The target was a RusA-like resolvase.

Target sequence: MIVMQKFVVPGEPVSKARHRVGRRNGRIVTYSDPKMVAAEKAVAAAYRKAAVPGPPLDVPVMLLARFYCETRRRKDLDNLLKLVSDALNGVAYVDDAQVEKIAAEVHRGDPNPRSEVWVIPLADPEPNAEEAAAA

Starting minibinder: HESELSEEERERRERRRQLRRVRRMIRDFREILESDPNISLSWLEAFLIAFERLRRFVRRVAGGDIAEEIREVFKDIRELKRMARRMMRKQQ

Predicted structure:
Amino acid sequence: MIVMQKFVVPGEPVSKARHRVGRRNGRIVTYSDPKMVAAEKAVAAAYRKAAVPGPPLDVPVMLLARFYCETRRRKDLDNLLKLVSDALNGVAYVDDAQVEKIAAEVHRGDPNPRSEVWVIPLADPEPNAEEAAAA
Amino acid sequence: HESELSEEERERRERRRQLRRVRRMIRDFREILESDPNISLSWLEAFLIAFERLRRFVRRVAGGDIAEEIREVFKDIRELKRMARRMMRKQQ
Repeated sequence: MIVMQKFVVPGEPVSKARHRVGRRNGRIVTYSDPKMVAAEKAVAAAYRKAAVPGPPLDVPVMLLARFYCETRRRKDLDNLLKLVSDALNGVAYVDDAQVEKIAAEVHRGDPNPRSEVWVIPLADPEPNAEEAAAA
Repeated sequence: HESELSEEERERRERRRQLRRVRRMIRDFREILESDPNISLSWLEAFLIAFERLRRFVRRVAGGDIAEEIREVFKDIRELKRMARRMMRKQQ
């Protein structure tokens, strides 16, 4: 039984870039950025290290994230959040459509770069239709 | 009856483990509220939702042998709610 998970991803937060487009044999192709792929794996690993083993949540969730960047360069908050949200798909929750509430912010110039993330279920895992109706 | 004792002991250990996780979450929330006096209203609202979910979870975990630890956790959650609400009033 799990109430919620809070975990920390060490290192400079990485944003999920838009599609990288290139050409191979005259065709347009997309590239996977290795840094982005590694960052998604790091998010999933940090979650699994902190979480009680079990299946992904299948109820609505709230996703909270505080990104601490060492760089003062602008990284778009929505791209930082997208990387985390995508990385947790099939890991913390079954489908990212379950994310119904979000709060996120970014801090720049921090000497301890990291991402602090909360995954909070918005409903009890056990059936409780009467309590949910009264809310 | 040895199975029953082991089962009860296993359940008690799991409840304590869950409560330790809850206490860590409370500490982390408190540190943010104390360290960021200009935290946004949207974050304070999100935290209040989280605190209520935490309270409901602790209520479900409630059991005889750990009742005092549960009371202290409820007290801590009430304190977090008061802090967040006070901070919301100051920003409005």

All structures and binding outcomes here were computed predictions, not experimental measurements.

The first mutant paired A46V with F57A in the binder's second helix and scored level with the starting design. Val46 kept alanine's contacts with target Met62 and Leu64 and also reached Ala103. Phe57 had covered target Met1, Ile2 and Val3, whereas Ala57 met only Ile2. A gain may have offset a loss, or neither may have mattered. The start remained the running best.

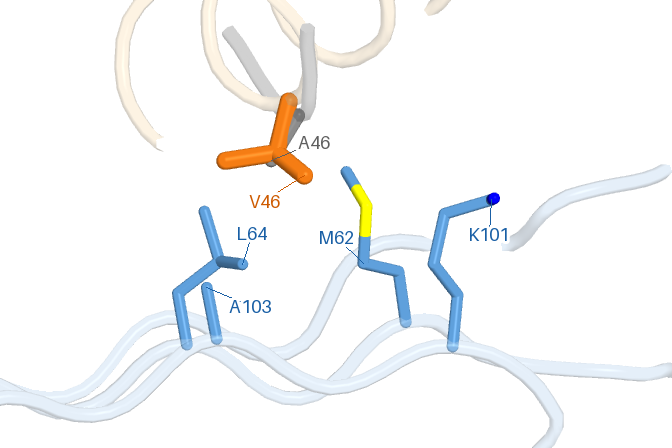
A46V beside target Met62, Leu64 and Ala103, with the old side chain gray, the new one orange and target residues blue. The close-ups each come from a single predicted structure, whose polar contacts are dashed; the discussion ignores those that don't recur across predictions.

R60I, further along that helix, was predicted to be neutral. It traded a salt bridge with target Asp124 for nonpolar contact with target Met1, suggesting that this charge pair was replaceable.

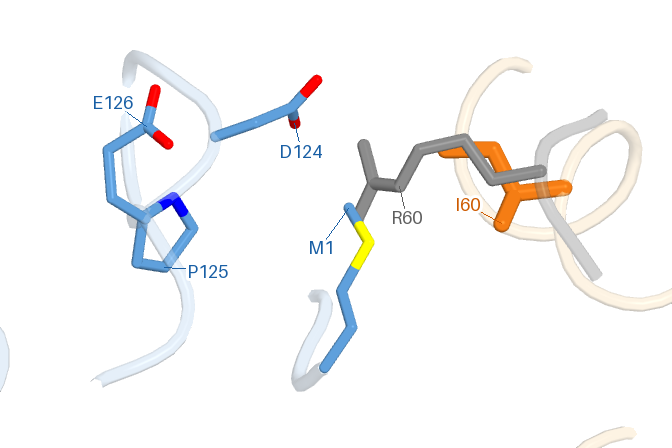
R60I with target Met1 and Asp124.

Combining F47Y and I49E in the second helix brought a large predicted loss. Tyr47 still lay against target Leu64. Glu49 kept isoleucine's contact with target Met62, reached Leu122 and formed a salt bridge with Lys101, but binder Trp43 and Ala46 lost contact with target Trp118 and Leu64, respectively. Burying polar groups on this greasy surface may have cost more than the salt bridge repaid, though neither substitution was tested alone.

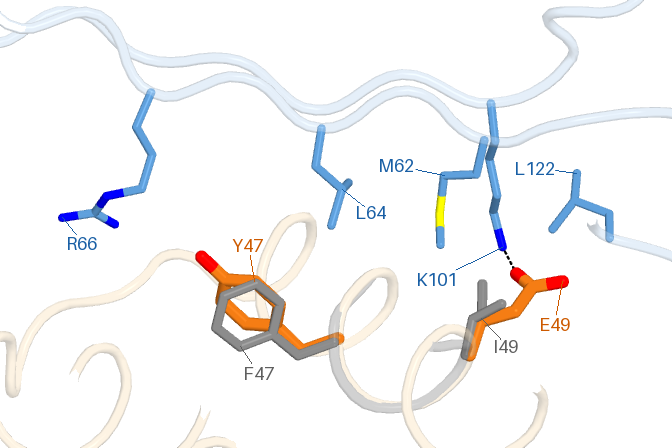
F47Y and I49E near target Met62, Leu64 and Lys101.

W43V with R53F, also in the second helix, made no clear difference in silico. Trp43 had spread across the target's strands, and valine retained Leu64, Arg66, Ala104 and Glu105 from that patch, while binder Ser40 gained hydrogen bonds to target Glu105. Phe53 exchanged arginine's contacts, including a salt bridge with target Asp124, for packing against target Ile2, Met4 and Pro121. The new contacts may have compensated for the old.

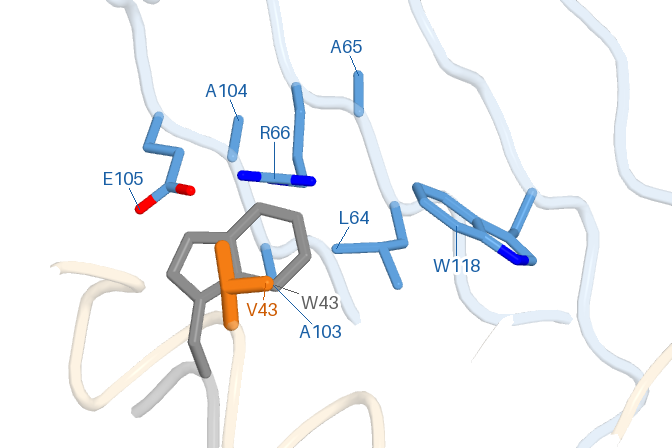
W43V over target Leu64, Arg66, Glu105 and Trp118.

The second-helix pair L54K and R56F scored far below the running best. Leu54 had rested on target Met4, while Arg56 only grazed target Glu131. The mutant could not be placed reliably on the target, so there were no new contacts to interpret. Putting a charge at a hydrophobic contact was a plausible cause, but R56F could have contributed.

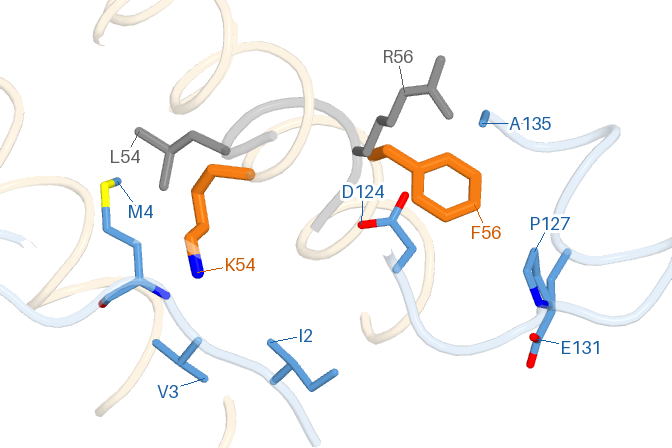
L54K and R56F with target Met4, Asp124 and Glu131.

R21H, in the first helix, outperformed the running best in silico and was carried forward. Arg21 had touched target Val52 and hydrogen-bonded to the target's Gln5 and Ala50 backbone. His21 instead bonded to the backbone of target Met4, and binder Met25 and Ala50 gained contacts with target Lys6 and Ile120, respectively. The shorter, less flexible side chain may have let the binder settle against the target's first strand.

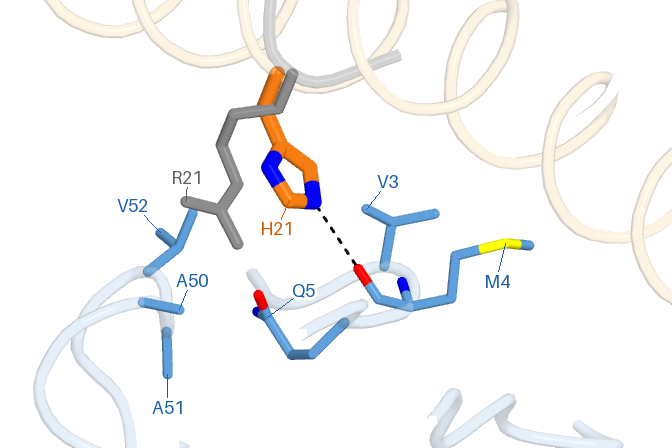
R21H among target Met4, Gln5, Ala50 and Val52.

On this new background, W43F was neither favored nor disfavored by the calculation. Phenylalanine covered the same target residues as tryptophan, binder Phe47 reached target Trp118, and binder Ser40 bonded to target Glu105. The smaller ring apparently sufficed but offered no advantage, and Trp43 stayed.

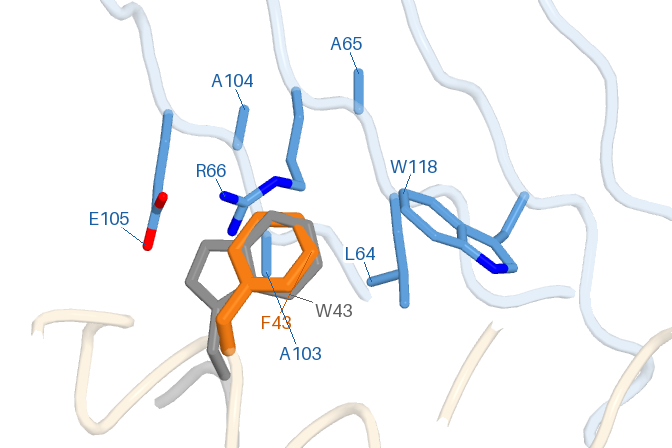
W43F against target Leu64, Arg66, Glu105 and Trp118.

A mutant carrying W43G and R53V scored about the same as the running best. Gly43 gave up nearly all of tryptophan's packing, although binder Ser40 again bonded to target Glu105. Val53 lost arginine's backbone hydrogen bonds to target Pro121 and Ala123 and its salt bridge with Asp124, lying instead on target Met4 and Ile120. The contacts did not readily explain why so much could be removed: a residue that touches a lot is not necessarily essential.

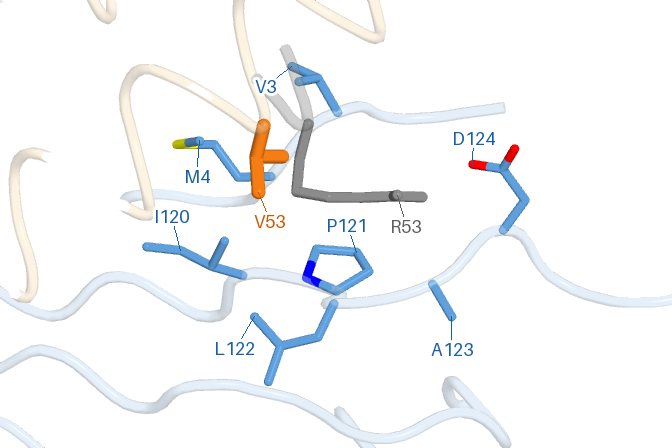
R53V near target Met4, Ile120, Pro121 and Asp124.

Q18N in the first helix and F57E in the second gave a predicted gain, and both joined R21H in the running best. Gln18 had only brushed target Met1, whereas Asn18 sat against target Ile2, as binder His21 and Val22 now did too. Phe57 had touched target Met1 and Val3; Glu57 lay along Ile2, Val3 and Met4 and hydrogen-bonded to the Val3 and Met4 backbone. A carboxylate can accept hydrogen bonds from exposed backbone amides, which may explain the gain, but the credit belonged to the pair.

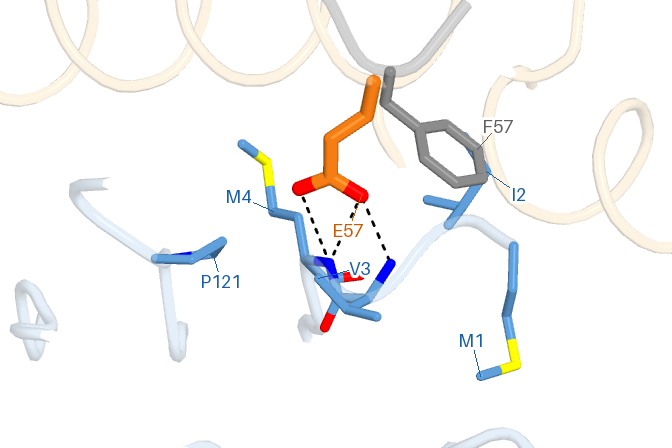
F57E alongside target Met1, Ile2, Val3 and Met4.

The calculation was indifferent to I32L in the first helix. Both isomers packed against target Arg66 and Trp118, so the position of the branch seemed unimportant.

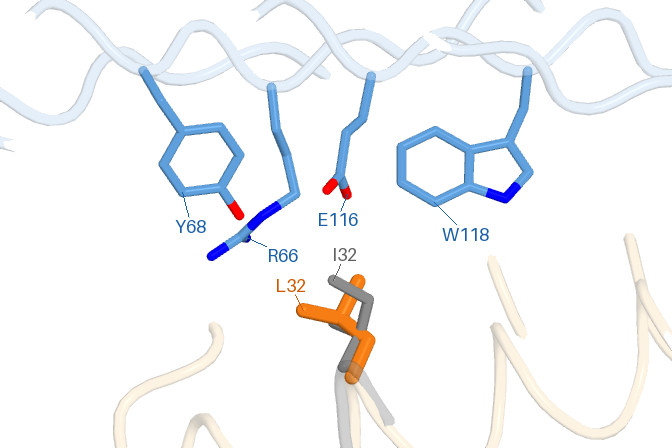
I32L beside target Arg66 and Trp118.

R17M, in the first helix, together with W43F was predicted to be neutral. Arg17 had scarcely reached target Val52, and Met17 found no lasting partner, as expected of a peripheral position. Phe43 again preserved tryptophan's footprint.

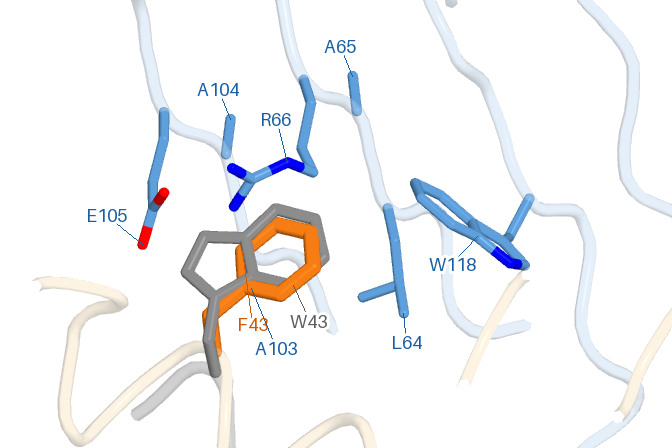
W43F with target Leu64, Ala103, Glu105 and Trp118.

Pairing W43F with its neighbor S42E produced no predicted change. Ser42 had made no consistent contact, and Glu42 merely skimmed target Ile102 and Ala103, probably leaving its charge in water. Phe43 behaved as before.

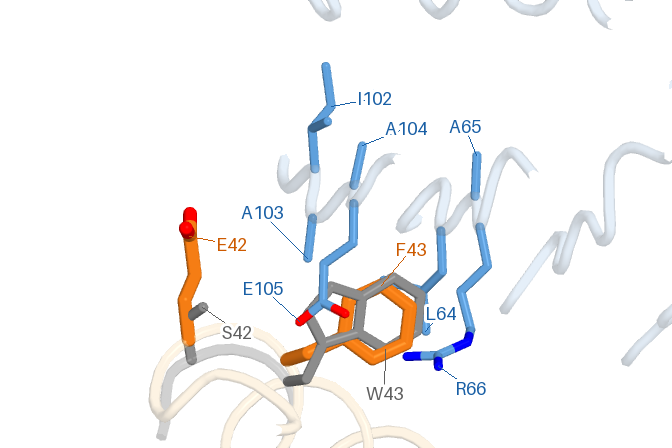
S42E and W43F near target Leu64, Ile102, Ala103 and Glu105.

With M25V in the first helix as its partner, W43F gave a mutant that underperformed in silico. Met25 had stretched along target Met4, Gln5 and Lys6, but Val25 hardly reached that strand. Phe43 kept its usual contacts and had been neutral earlier, making the valine the likelier cause.

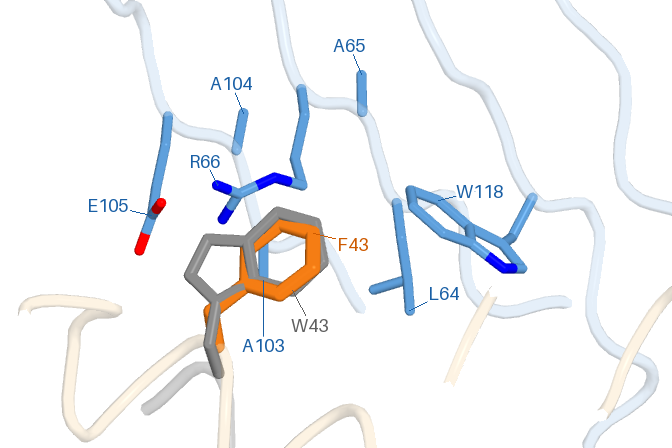
W43F facing target Leu64, Arg66, Glu105 and Trp118.

A50L, in the binder's second helix, was strongly disfavored by the calculation. Alanine had touched target Ile120, and leucine added target Met4. Meanwhile, binder Met25, Asp28 and Phe29 lost their packing against target Gln5, Lys6 and Met4, respectively. The extra bulk probably acted as a wedge, disturbing the fit of the first helix.

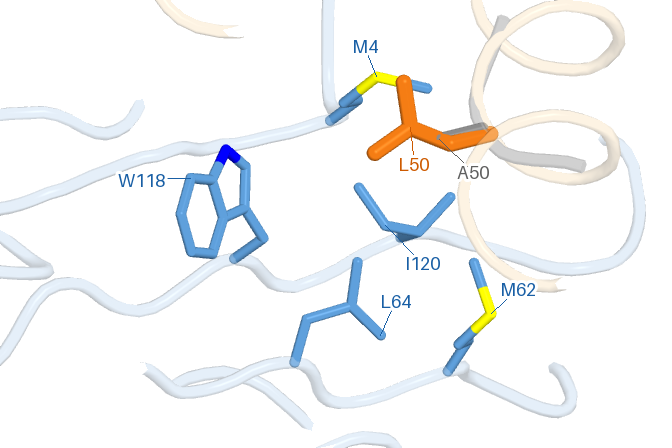
A50L amid target Met4, Trp118 and Ile120.

A46L scored below the running best. Leucine retained alanine's contacts with target Met62 and Leu64 and added Lys101, so the contacts alone did not explain the loss. Since valine had been tolerated alongside F57A, the site may have had room for only modest growth.

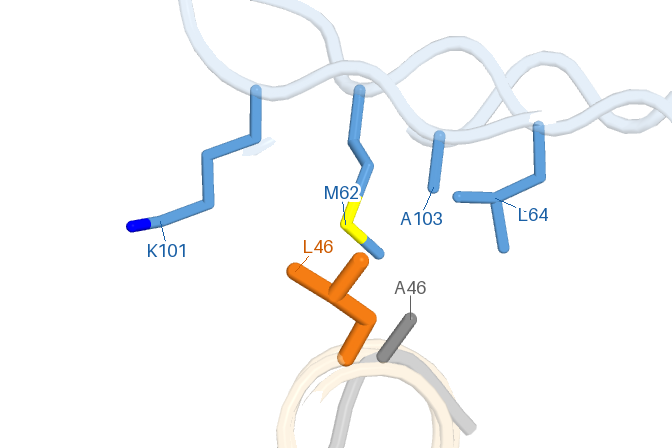
A46L beside target Met62, Leu64 and Lys101.

M25V alone was predicted to be deleterious. Methionine's packing along target Met4, Gln5 and Lys6 again dwindled to glancing contact, showing that the loss did not require W43F. Short, branched valine apparently could not span the distance that flexible methionine covered.

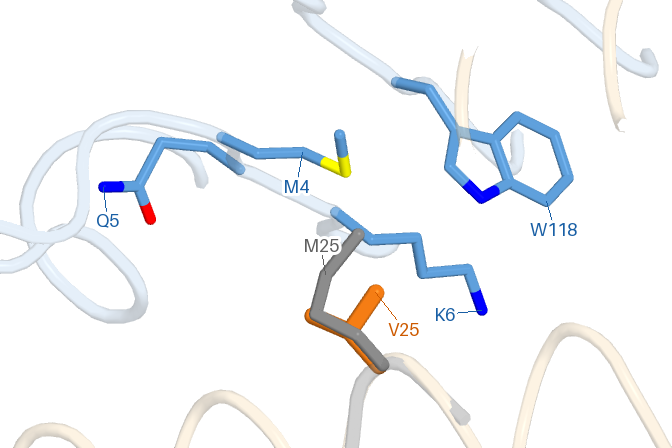
M25V opposite target Met4, Gln5 and Lys6.

The best design overall carried Q18N, R21H and F57E. It outperformed the start in silico, and its interface was predicted with confidence.

Final sequence: HESELSEEERERRERRRNLRHVRRMIRDFREILESDPNISLSWLEAFLIAFERLRREVRRVAGGDIAEEIREVFKDIRELKRMARRMMRKQQ

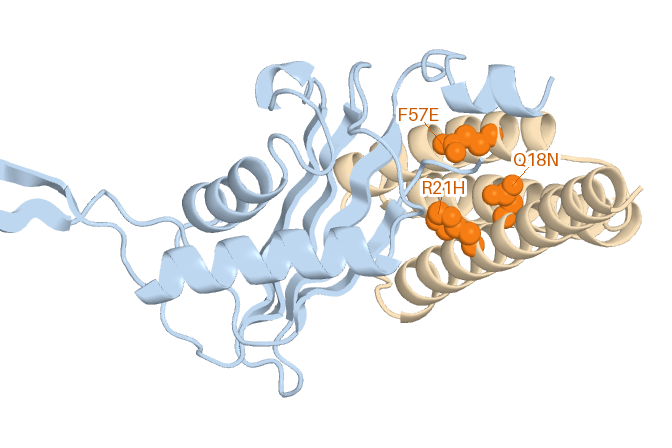
The final complex, with the target pale blue, the binder pale orange and the side chains changed by Q18N, R21H and F57E as orange spheres.

The predictions favored a binder that gripped the target's N-terminal segment, from Ile2 to Lys6. That meant side chains able to hydrogen-bond to its backbone, as binder His21 and Glu57 did, with Asn18 against target Ile2 and a long, flexible hydrophobic residue at binder position 25. Nonpolar binder residues Phe47, Ile49 and Leu54, on target Leu64, Met62 and Met4, also seemed worth keeping, although that evidence came from double substitutions.

The calculation preferred small side chains at binder position 46 and especially 50, while tolerating the changes tried at 17, 32, 42, 43, 53 and 60, several of them only in pairs. The changes to avoid were leucine at 46 or 50, valine at 25 and, more tentatively, added polarity where the second helix met the target's hydrophobic surface.